This walk-through follows one nanobody as it is edited, round by round, against a phosphopantetheine-binding protein from Actinomycetes. Proteins of this family carry chemical cargo on a flexible phosphopantetheine arm attached to a serine. The chain studied here, which may be one domain of a larger protein, reads:

Target: MDESKKVQTMESSPRSHSADLDFSGSADVLELVRSVWRDVLDFEPDDDIGFFDSGGDSHLLFVLVDRLSKASGQKLKTIEVLKADTVSGQADLLIRLRQAQPENSTDDS

The site is a patch built mostly from helices. F52, L61, F62, I79 and L82 give it a greasy, partly aromatic surface, with S58 and T78 among them. Positive charge lines it too: K83 on a helix, K75 and K77 in loops. A binder therefore has to satisfy both oily surface and lysines.

The binder is a single antibody domain of 116 residues, which touches its target mainly through three loops, CDR1, CDR2 and CDR3. Both chains are numbered sequentially from their first residue.

Starting binder: QVQLVESGGGLVQPGGRLRLSCAASGFTSSIKIMQWYRQSPGTERELVAAIFFRPGITDYGDSVKGRFTISRDNAKTTVYLEMNSLKPEDTATYYCSAFIGNRDYWGRGTQVTVSS

Co-folded model of the target and the binder:
Amino acid sequence: MDESKKVQTMESSPRSHSADLDFSGSADVLELVRSVWRDVLDFEPDDDIGFFDSGGDSHLLFVLVDRLSKASGQKLKTIEVLKADTVSGQADLLIRLRQAQPENSTDDS
Amino acid sequence: QVQLVESGGGLVQPGGRLRLSCAASGFTSSIKIMQWYRQSPGTERELVAAIFFRPGITDYGDSVKGRFTISRDNAKTTVYLEMNSLKPEDTATYYCSAFIGNRDYWGRGTQVTVSS
């Protein structure tokens, strides 16, 4: 898709082909998660500090799970989000859930 | 070796009560989460209750909210499931699970049968 098209013109595309470890597109997912946390917590989160250490509470946790689910298009379970309790961990979770779906995402088939 | 041992299952009449216990041992990392799941033959395993040790948040499956309560002892090595107002639909094998050191561990399960 864009990546292949980018193979020729993308901006400073990451040095080109970038490994098949396409989770390395994690920068976009990381920013998605970071932006949701920022919105929920009302300040810029540290990617590696847990939600409850960043000022989160149980009310905000339910908001976080809901907004992450909506922003990612995934139906996230509270347990999954809590197991991955940092911005970085939740970005990784979302990448893994995407990979458990059909590859290439043409239309999930 | 991490071990989870469930106990307290048995036969009980509809409307009755039962208390399950799950004792964890052999762990070297902190327990972050303990959970109860249940499964009937031919169905998928479903979440019953979870307790997150920090800060003690609990979560429940929709079908058991208001009837079941998860709790833990002060040593944080045993969790309980208090089951009230039991229904035949609650009949299942109940499994304890713990999230320790970024890994899930499972007990062998204990049978709960709710029948007249």

At the start, the binder's I33 and Q35 (CDR1) lie against the target's I79, and I33 also meets K83. In CDR2, the binder's F52 covers L82, P55 and I57 rest on the target's F52, I57 also meets S58, and R54 pairs with D53. In CDR3, F99 lies along K83 and D104 forms a salt bridge with it. Structures and binding outcomes alike are computer estimates based on predicted interfaces; nothing here has been measured. Each round edits the best design so far, called the parent.

Round 1 makes the edit P55R in CDR2. The old proline is a small, rigid residue resting on the target's F52. Computed for P55R: tighter binding to the target, so it becomes the parent. R55 still covers F52, while elsewhere I33 gains contact with L82 and Q35 gains a hydrogen bond to K83. A likely reason is that a long, positively charged side chain suits an aromatic ring better than proline does.

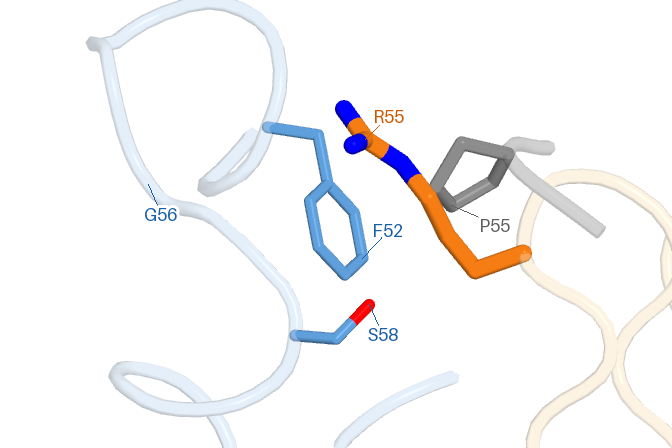
P55R in close-up, with the old side chain in gray, the new one in orange and the target's F52, G56 and S58 in blue. The close-ups each come from a single predicted structure, whose polar contacts are dashed; the discussion ignores those that don't recur across predictions.

Round 2 pairs F52V with R55I, both in CDR2. In the parent, the binder's F52 touches the target's F52 and L82, and R55 lies on that same target phenylalanine. F52V with R55I: a worse binder, by prediction, and the parent stays. V52 keeps only L82; I55 touches F52 and S58, but I57 loses S58. Losing the arginine's charge beside the aromatic ring may contribute, though the pair cannot be separated.

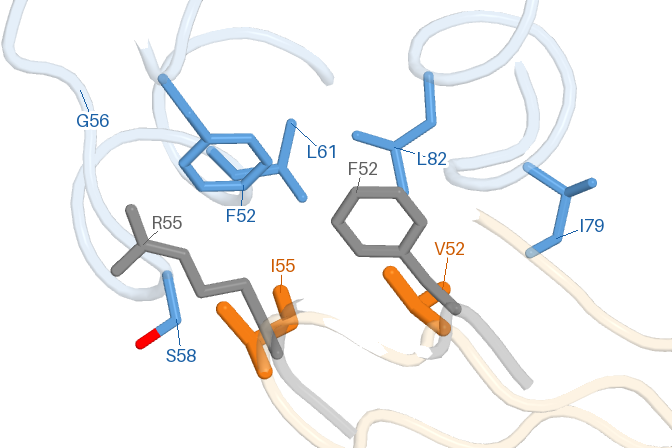
F52V and R55I in close-up, with the target's F52, S58, I79 and L82 among the residues drawn.

Round 3 is a single edit, I57N. I57 sits in CDR2 and presses its oily side chain against the target's F52 and S58. What I57N is predicted to do to binding, relative to the parent, is reduce it severely, and the edit is dropped. The model finds no placement it trusts, so there are no new contacts to read. Asparagine is polar, and probably a poor match for a greasy surface.

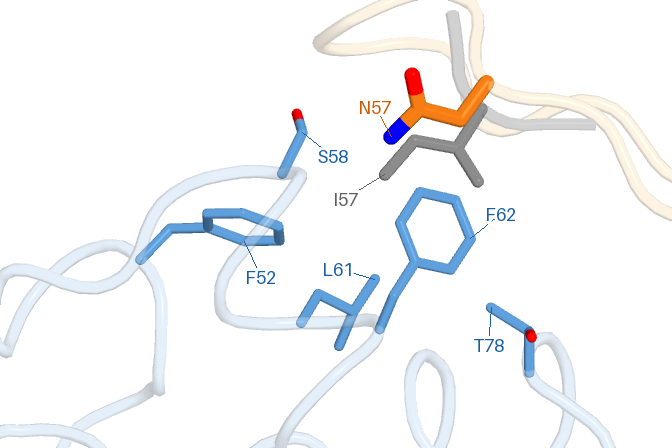
I57N laid onto the earlier design's pose, near the target's F52, S58, L61, F62 and T78.

Round 4 combines Q35K in CDR1 with I57F in CDR2. Q35 hydrogen-bonds to the target's K83; I57 covers F52 and S58. If both edits are made, the binder is expected to bind the target far worse, and the parent is kept. Again the complex is not placed reliably. Lysine at 35 would put one positive charge near another, a plausible cause, but the larger ring at 57 may be equally to blame.

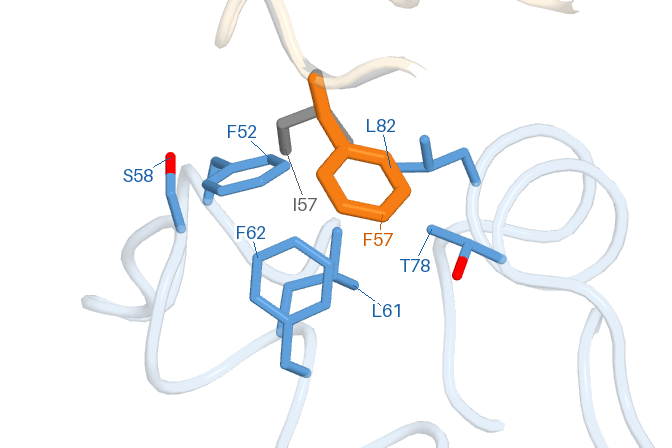
I57F laid onto the earlier design's pose, with the target's F52, S58, L61 and L82 among the residues drawn.

Round 5 joins D59Y in CDR2 to D104R in CDR3. The side chain of D59 hydrogen-bonds to the target's backbone at T78, and D104 holds a salt bridge with K83. The double variant showed greatly reduced binding to the target in the prediction, so neither edit is carried forward. No dependable pose emerges. Turning D104 into arginine swaps attraction to K83 for repulsion, which probably hurts; the share owed to D59Y is unknown.

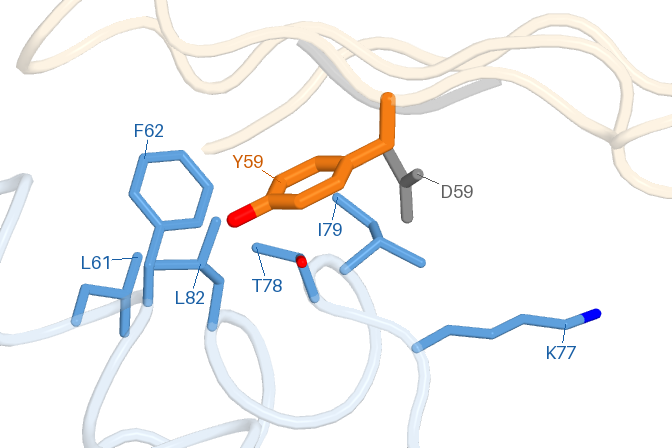
D59Y laid onto the earlier design's pose, with the target's K77, T78 and I79 among the residues drawn.

Round 6 returns to position 59 alone, with D59K. The parent's aspartate still makes its side-chain hydrogen bond to the backbone of T78. Computed for D59K: much weaker binding to the target, and the parent is unchanged. The model cannot settle the variant against the target. The likely problem is charge, since this edge of the target already carries K75 and K77, and a binder lysine would be repelled.

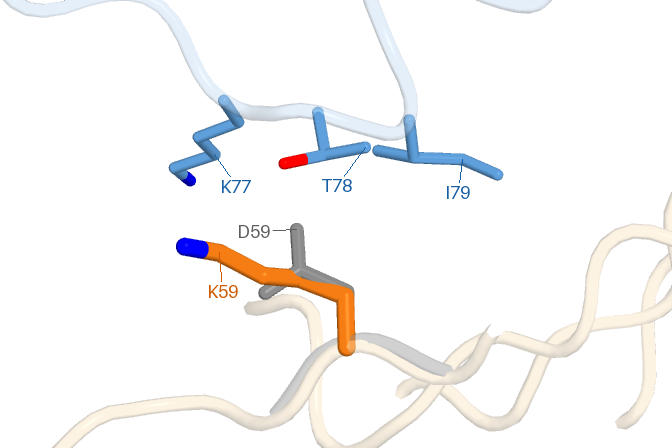
D59K laid onto the earlier design's pose, beside the target's K77, T78 and I79.

Round 7 makes S30L in CDR1 and G56D in CDR2. Neither S30 nor G56 has a lasting contact with the target. S30L with G56D: a better binder, by prediction, and both edits pass into the new parent. L30 and D56 do not touch the target steadily either. The visible gain is at D59, whose side chain now also hydrogen-bonds to the backbone of I79. Any benefit must be indirect, and the contacts do not show which edit supplies it.

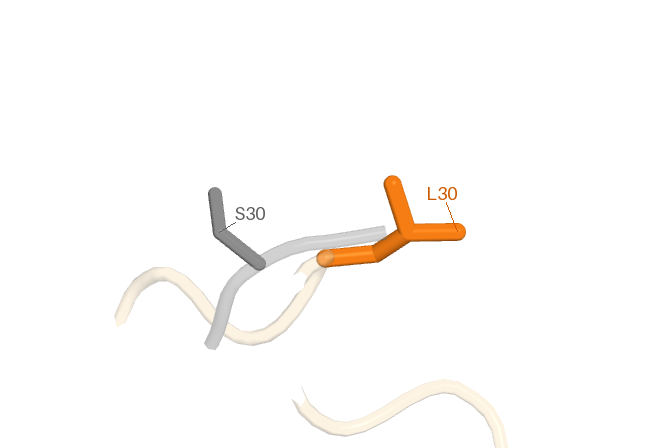
S30L in close-up, where no target residue lies near enough to be drawn.

Round 8 tries F52W and R54M, both in CDR2. The binder's F52 touches the target's F52 and L82, and R54 pairs with D53. What this variant is predicted to do to binding, relative to the parent, is reduce it, so the parent stands. W52 keeps L82 but loses F52, and M54 has no steady partner; I57 picks up F62. Tryptophan may simply be too bulky here, but the loss of R54's charge is mixed into the same result.

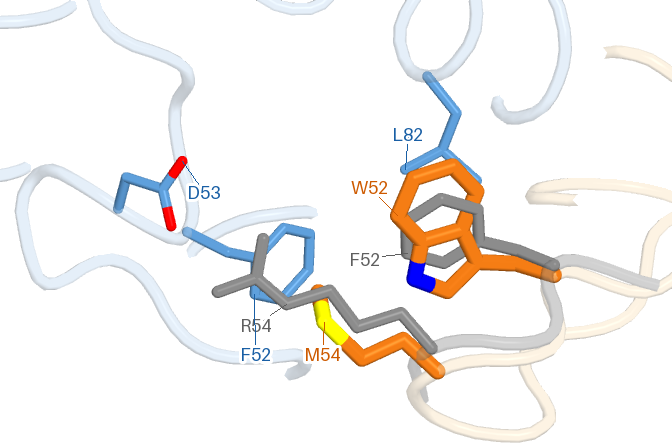
F52W and R54M in close-up, with the target's F52, D53 and L82.

Round 9 tests R54A by itself, cutting the arginine back to a stub. What is at stake is the salt bridge to the target's D53. If R54A is made, the binder is predicted to bind the target about equally well, and the parent is retained. A54 makes no steady contact, so the salt bridge is indeed gone. It probably earns little overall, perhaps because it sits in water-exposed surroundings. That shifts some suspicion in round 8 towards F52W, although methionine is not alanine.

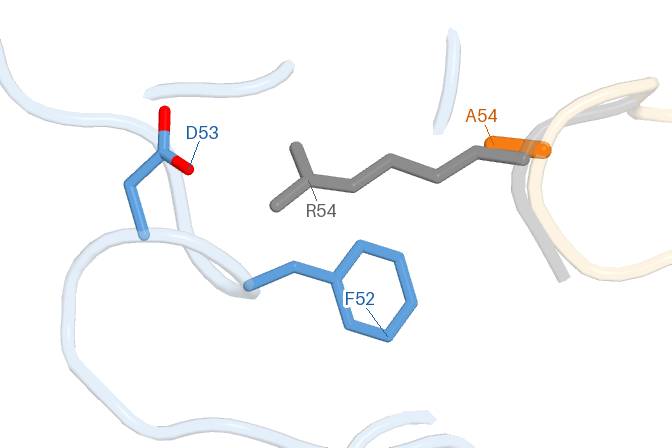
R54A in close-up, with the target's F52 and D53.

Round 10 couples I33P in CDR1 with R55I in CDR2. I33 is a central contact, touching the target's I79, L82 and K83, while R55 covers F52. The I33P, R55I variant showed far poorer predicted binding to the target, and the parent survives. No trustworthy placement results. Proline offers less oily surface than isoleucine, which may matter at so central a spot, but R55I also removes a charge.

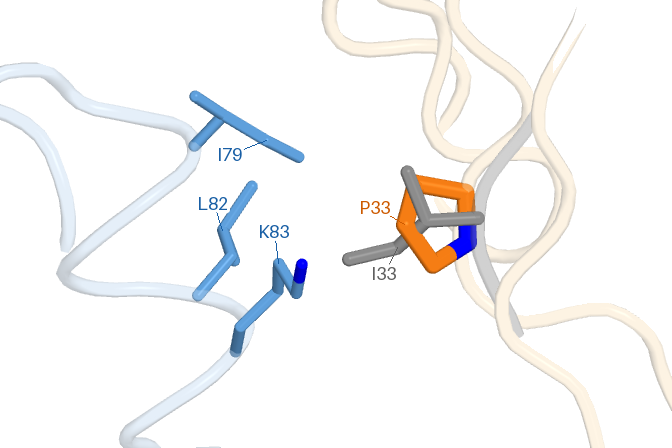
I33P in close-up, with the target's I79, L82 and K83.

Round 11 changes two CDR3 residues, F99W and D104M. Both old side chains work on the target's K83: F99 lies against it and D104 forms a salt bridge with it. Computed for F99W with D104M: far weaker binding to the target, and the parent holds. The new contacts cannot be read with confidence. Methionine has no charge with which to answer K83, a probable cost, though the part played by F99W stays open.

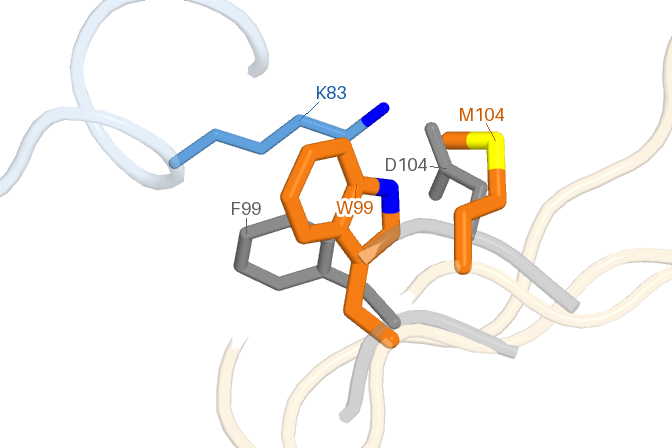
F99W and D104M laid onto the earlier design's pose, beside the target's K83.

Round 12 puts I57T in CDR2 together with F99L in CDR3. In the parent, I57 reaches the target's F52, S58 and L61, and F99 rests on K83. I57T with F99L: a much worse binder, by prediction, so nothing is carried forward. The modelled complex is again unreliable. Threonine is smaller and more polar than isoleucine, and leucine lacks an aromatic ring; either could contribute.

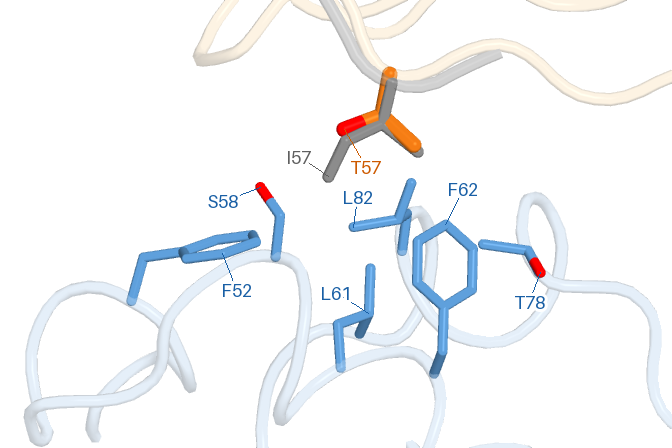
I57T laid onto the earlier design's pose, with the target's F52, S58, L61 and L82 among the residues drawn.

Round 13 keeps I57T but pairs it with F99W. The old residues are the same: I57 on F52, S58 and L61, and F99 on K83. What the pair is predicted to do to binding, relative to the parent, is reduce it drastically, and the parent remains. This time contacts can be read. T57 hydrogen-bonds to S58, and W99 still covers K83. One polar bond probably does not repay the oily contact lost at 57, though a cost from the bulkier tryptophan is not excluded.

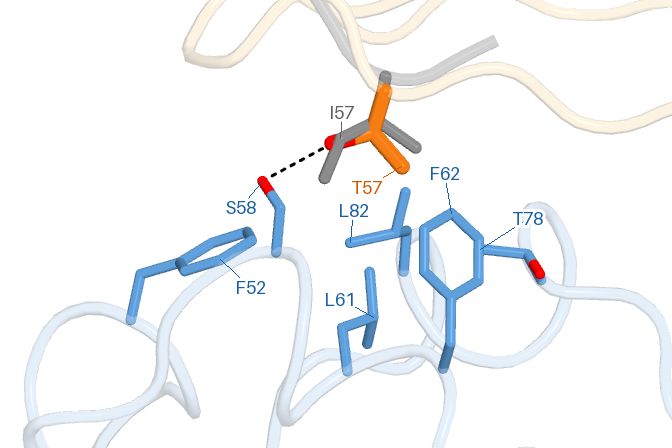
I57T in close-up, with the target's F52, S58, L61 and L82 among the residues drawn.

Round 14 makes A50I and R54L in CDR2. A50 is a small residue set against the target's I79, and R54 pairs with D53. If these edits are made, the binder is expected to bind the target far worse; the parent is kept. The pose is not dependable. Since R54A alone changed little, the added bulk of isoleucine at 50 is a reasonable suspect, but leucine at 54 could do harm that alanine does not.

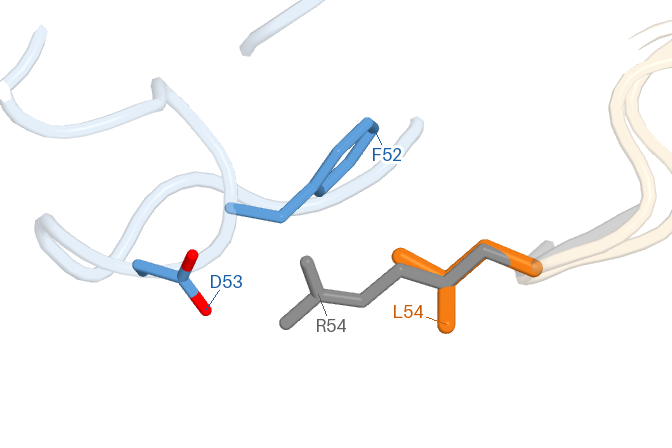
R54L laid onto the earlier design's pose, near the target's F52 and D53.

Round 15 sets I33W in CDR1 beside F52T in CDR2. I33 touches the target's I79, L82 and K83; the binder's F52 touches F52 and L82. The I33W, F52T variant showed severely reduced predicted binding to the target, and it is set aside. Its contacts cannot be assigned with confidence. Tryptophan may be too large where isoleucine fits, while threonine gives up an aromatic ring; the round does not say which matters more.

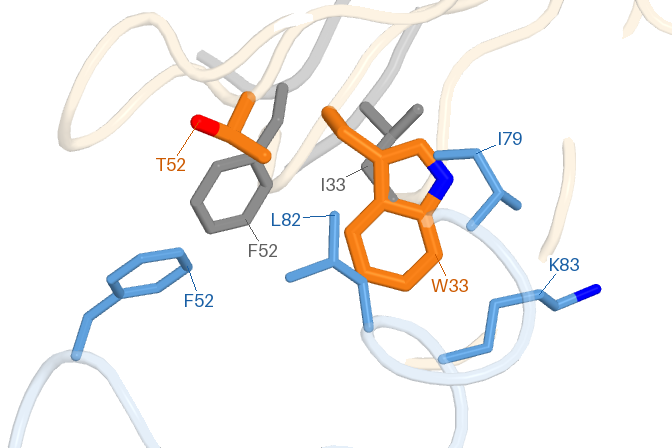
I33W and F52T in close-up, with the target's F52, I79, L82 and K83.

Round 16 offers two gentler swaps in CDR2, R54K and I57L. R54 holds D53, and I57 covers F52, S58 and L61. Computed for R54K with I57L: weaker binding to the target, and the parent stays. K54 keeps the salt bridge, but L57 only grazes the three residues that I57 covered. Leucine is as oily as isoleucine but shaped differently, so a looser fit at 57 is the likelier cause.

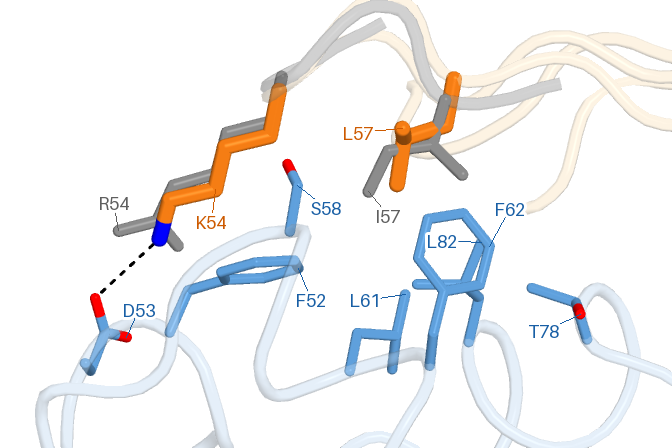
R54K and I57L in close-up, with the target's F52, D53, S58 and L61 among the residues drawn.

Round 17 makes Q35L in CDR1 and F99L in CDR3. Both old residues attend to the target's K83, Q35 by a hydrogen bond and F99 by lying against it. Q35L with F99L: a far worse binder, by prediction, and the parent is unchanged. No reliable contacts can be described. Leucine cannot hydrogen-bond through its side chain, so K83 probably loses a polar partner, while the ring at 99 disappears as well.

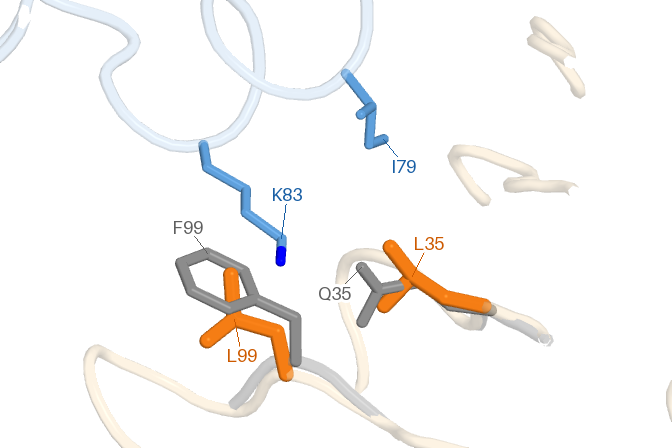
Q35L and F99L laid onto the earlier design's pose, beside the target's I79 and K83.

Round 18 changes neighbours in CDR2, F52E and F53L. The binder's F52 touches the target's F52 and L82; F53 has no steady contact. What the pair is predicted to do to binding, relative to the parent, is improve it, so both edits are adopted. E52 keeps L82 but not F52, L53 still touches nothing steadily, and R54 loses its salt bridge with D53. The contacts do not explain the gain, and the two edits cannot be told apart.

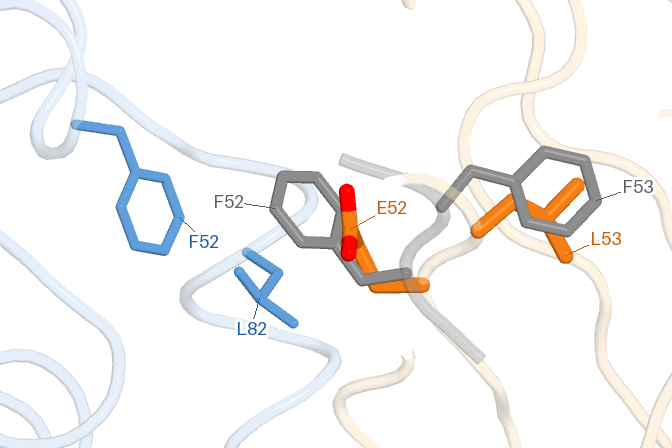
F52E and F53L in close-up, with the target's F52 and L82.

That variant is the best design of the series, carrying S30L, F52E, F53L, P55R and G56D. It is predicted to bind far better than the start, through an interface modelled with moderate confidence.

Final binder: QVQLVESGGGLVQPGGRLRLSCAASGFTSLIKIMQWYRQSPGTERELVAAIELRRDITDYGDSVKGRFTISRDNAKTTVYLEMNSLKPEDTATYYCSAFIGNRDYWGRGTQVTVSS

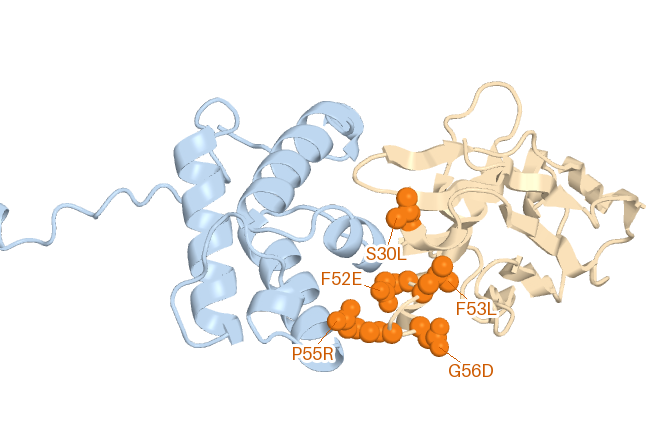
The whole final complex, with the target in pale blue, the binder in pale orange and the side chains that differ from the start as orange spheres.

What, then, does this target want? The predictions favor an oily centre ringed by negative charge. I33 meets I79, L82 and K83, and I57 meets S58, L61 and L82. At 57, asparagine alone is strongly disfavored, and phenylalanine, threonine and leucine all fare worse in pairs, so isoleucine is the one to keep. At 33, proline and tryptophan also fail, but only alongside other edits. A50 lies on I79, where a small residue seems wise, though A50I was never tried alone.

The lysines call for acids and polar groups. D59 bonds to the backbone of T78 and I79 and forms a salt bridge with K77; replacing it with lysine is clearly disfavored. The framework's D62 pairs with K75 and K77, Y60 gives K77 a hydrogen bond from its backbone, and L47 rests on K77. At K83, the predictions favor keeping Q35, F99 and D104 together. Positive or purely oily replacements at 35 and 104 go with large losses, but always in company, and neither leucine nor tryptophan at 99 has been judged alone.

Around the target's F52, arginine at 55 is favored over proline, while the salt bridge from R54 to D53 looks dispensable. Position 52 is the puzzle: glutamate arrives with a gain, while valine, tryptophan and threonine arrive with losses, every one in a pair. The safest course is to keep I57 and D59, avoid adding positive charge beside the lysines, and test paired edits singly before trusting either half.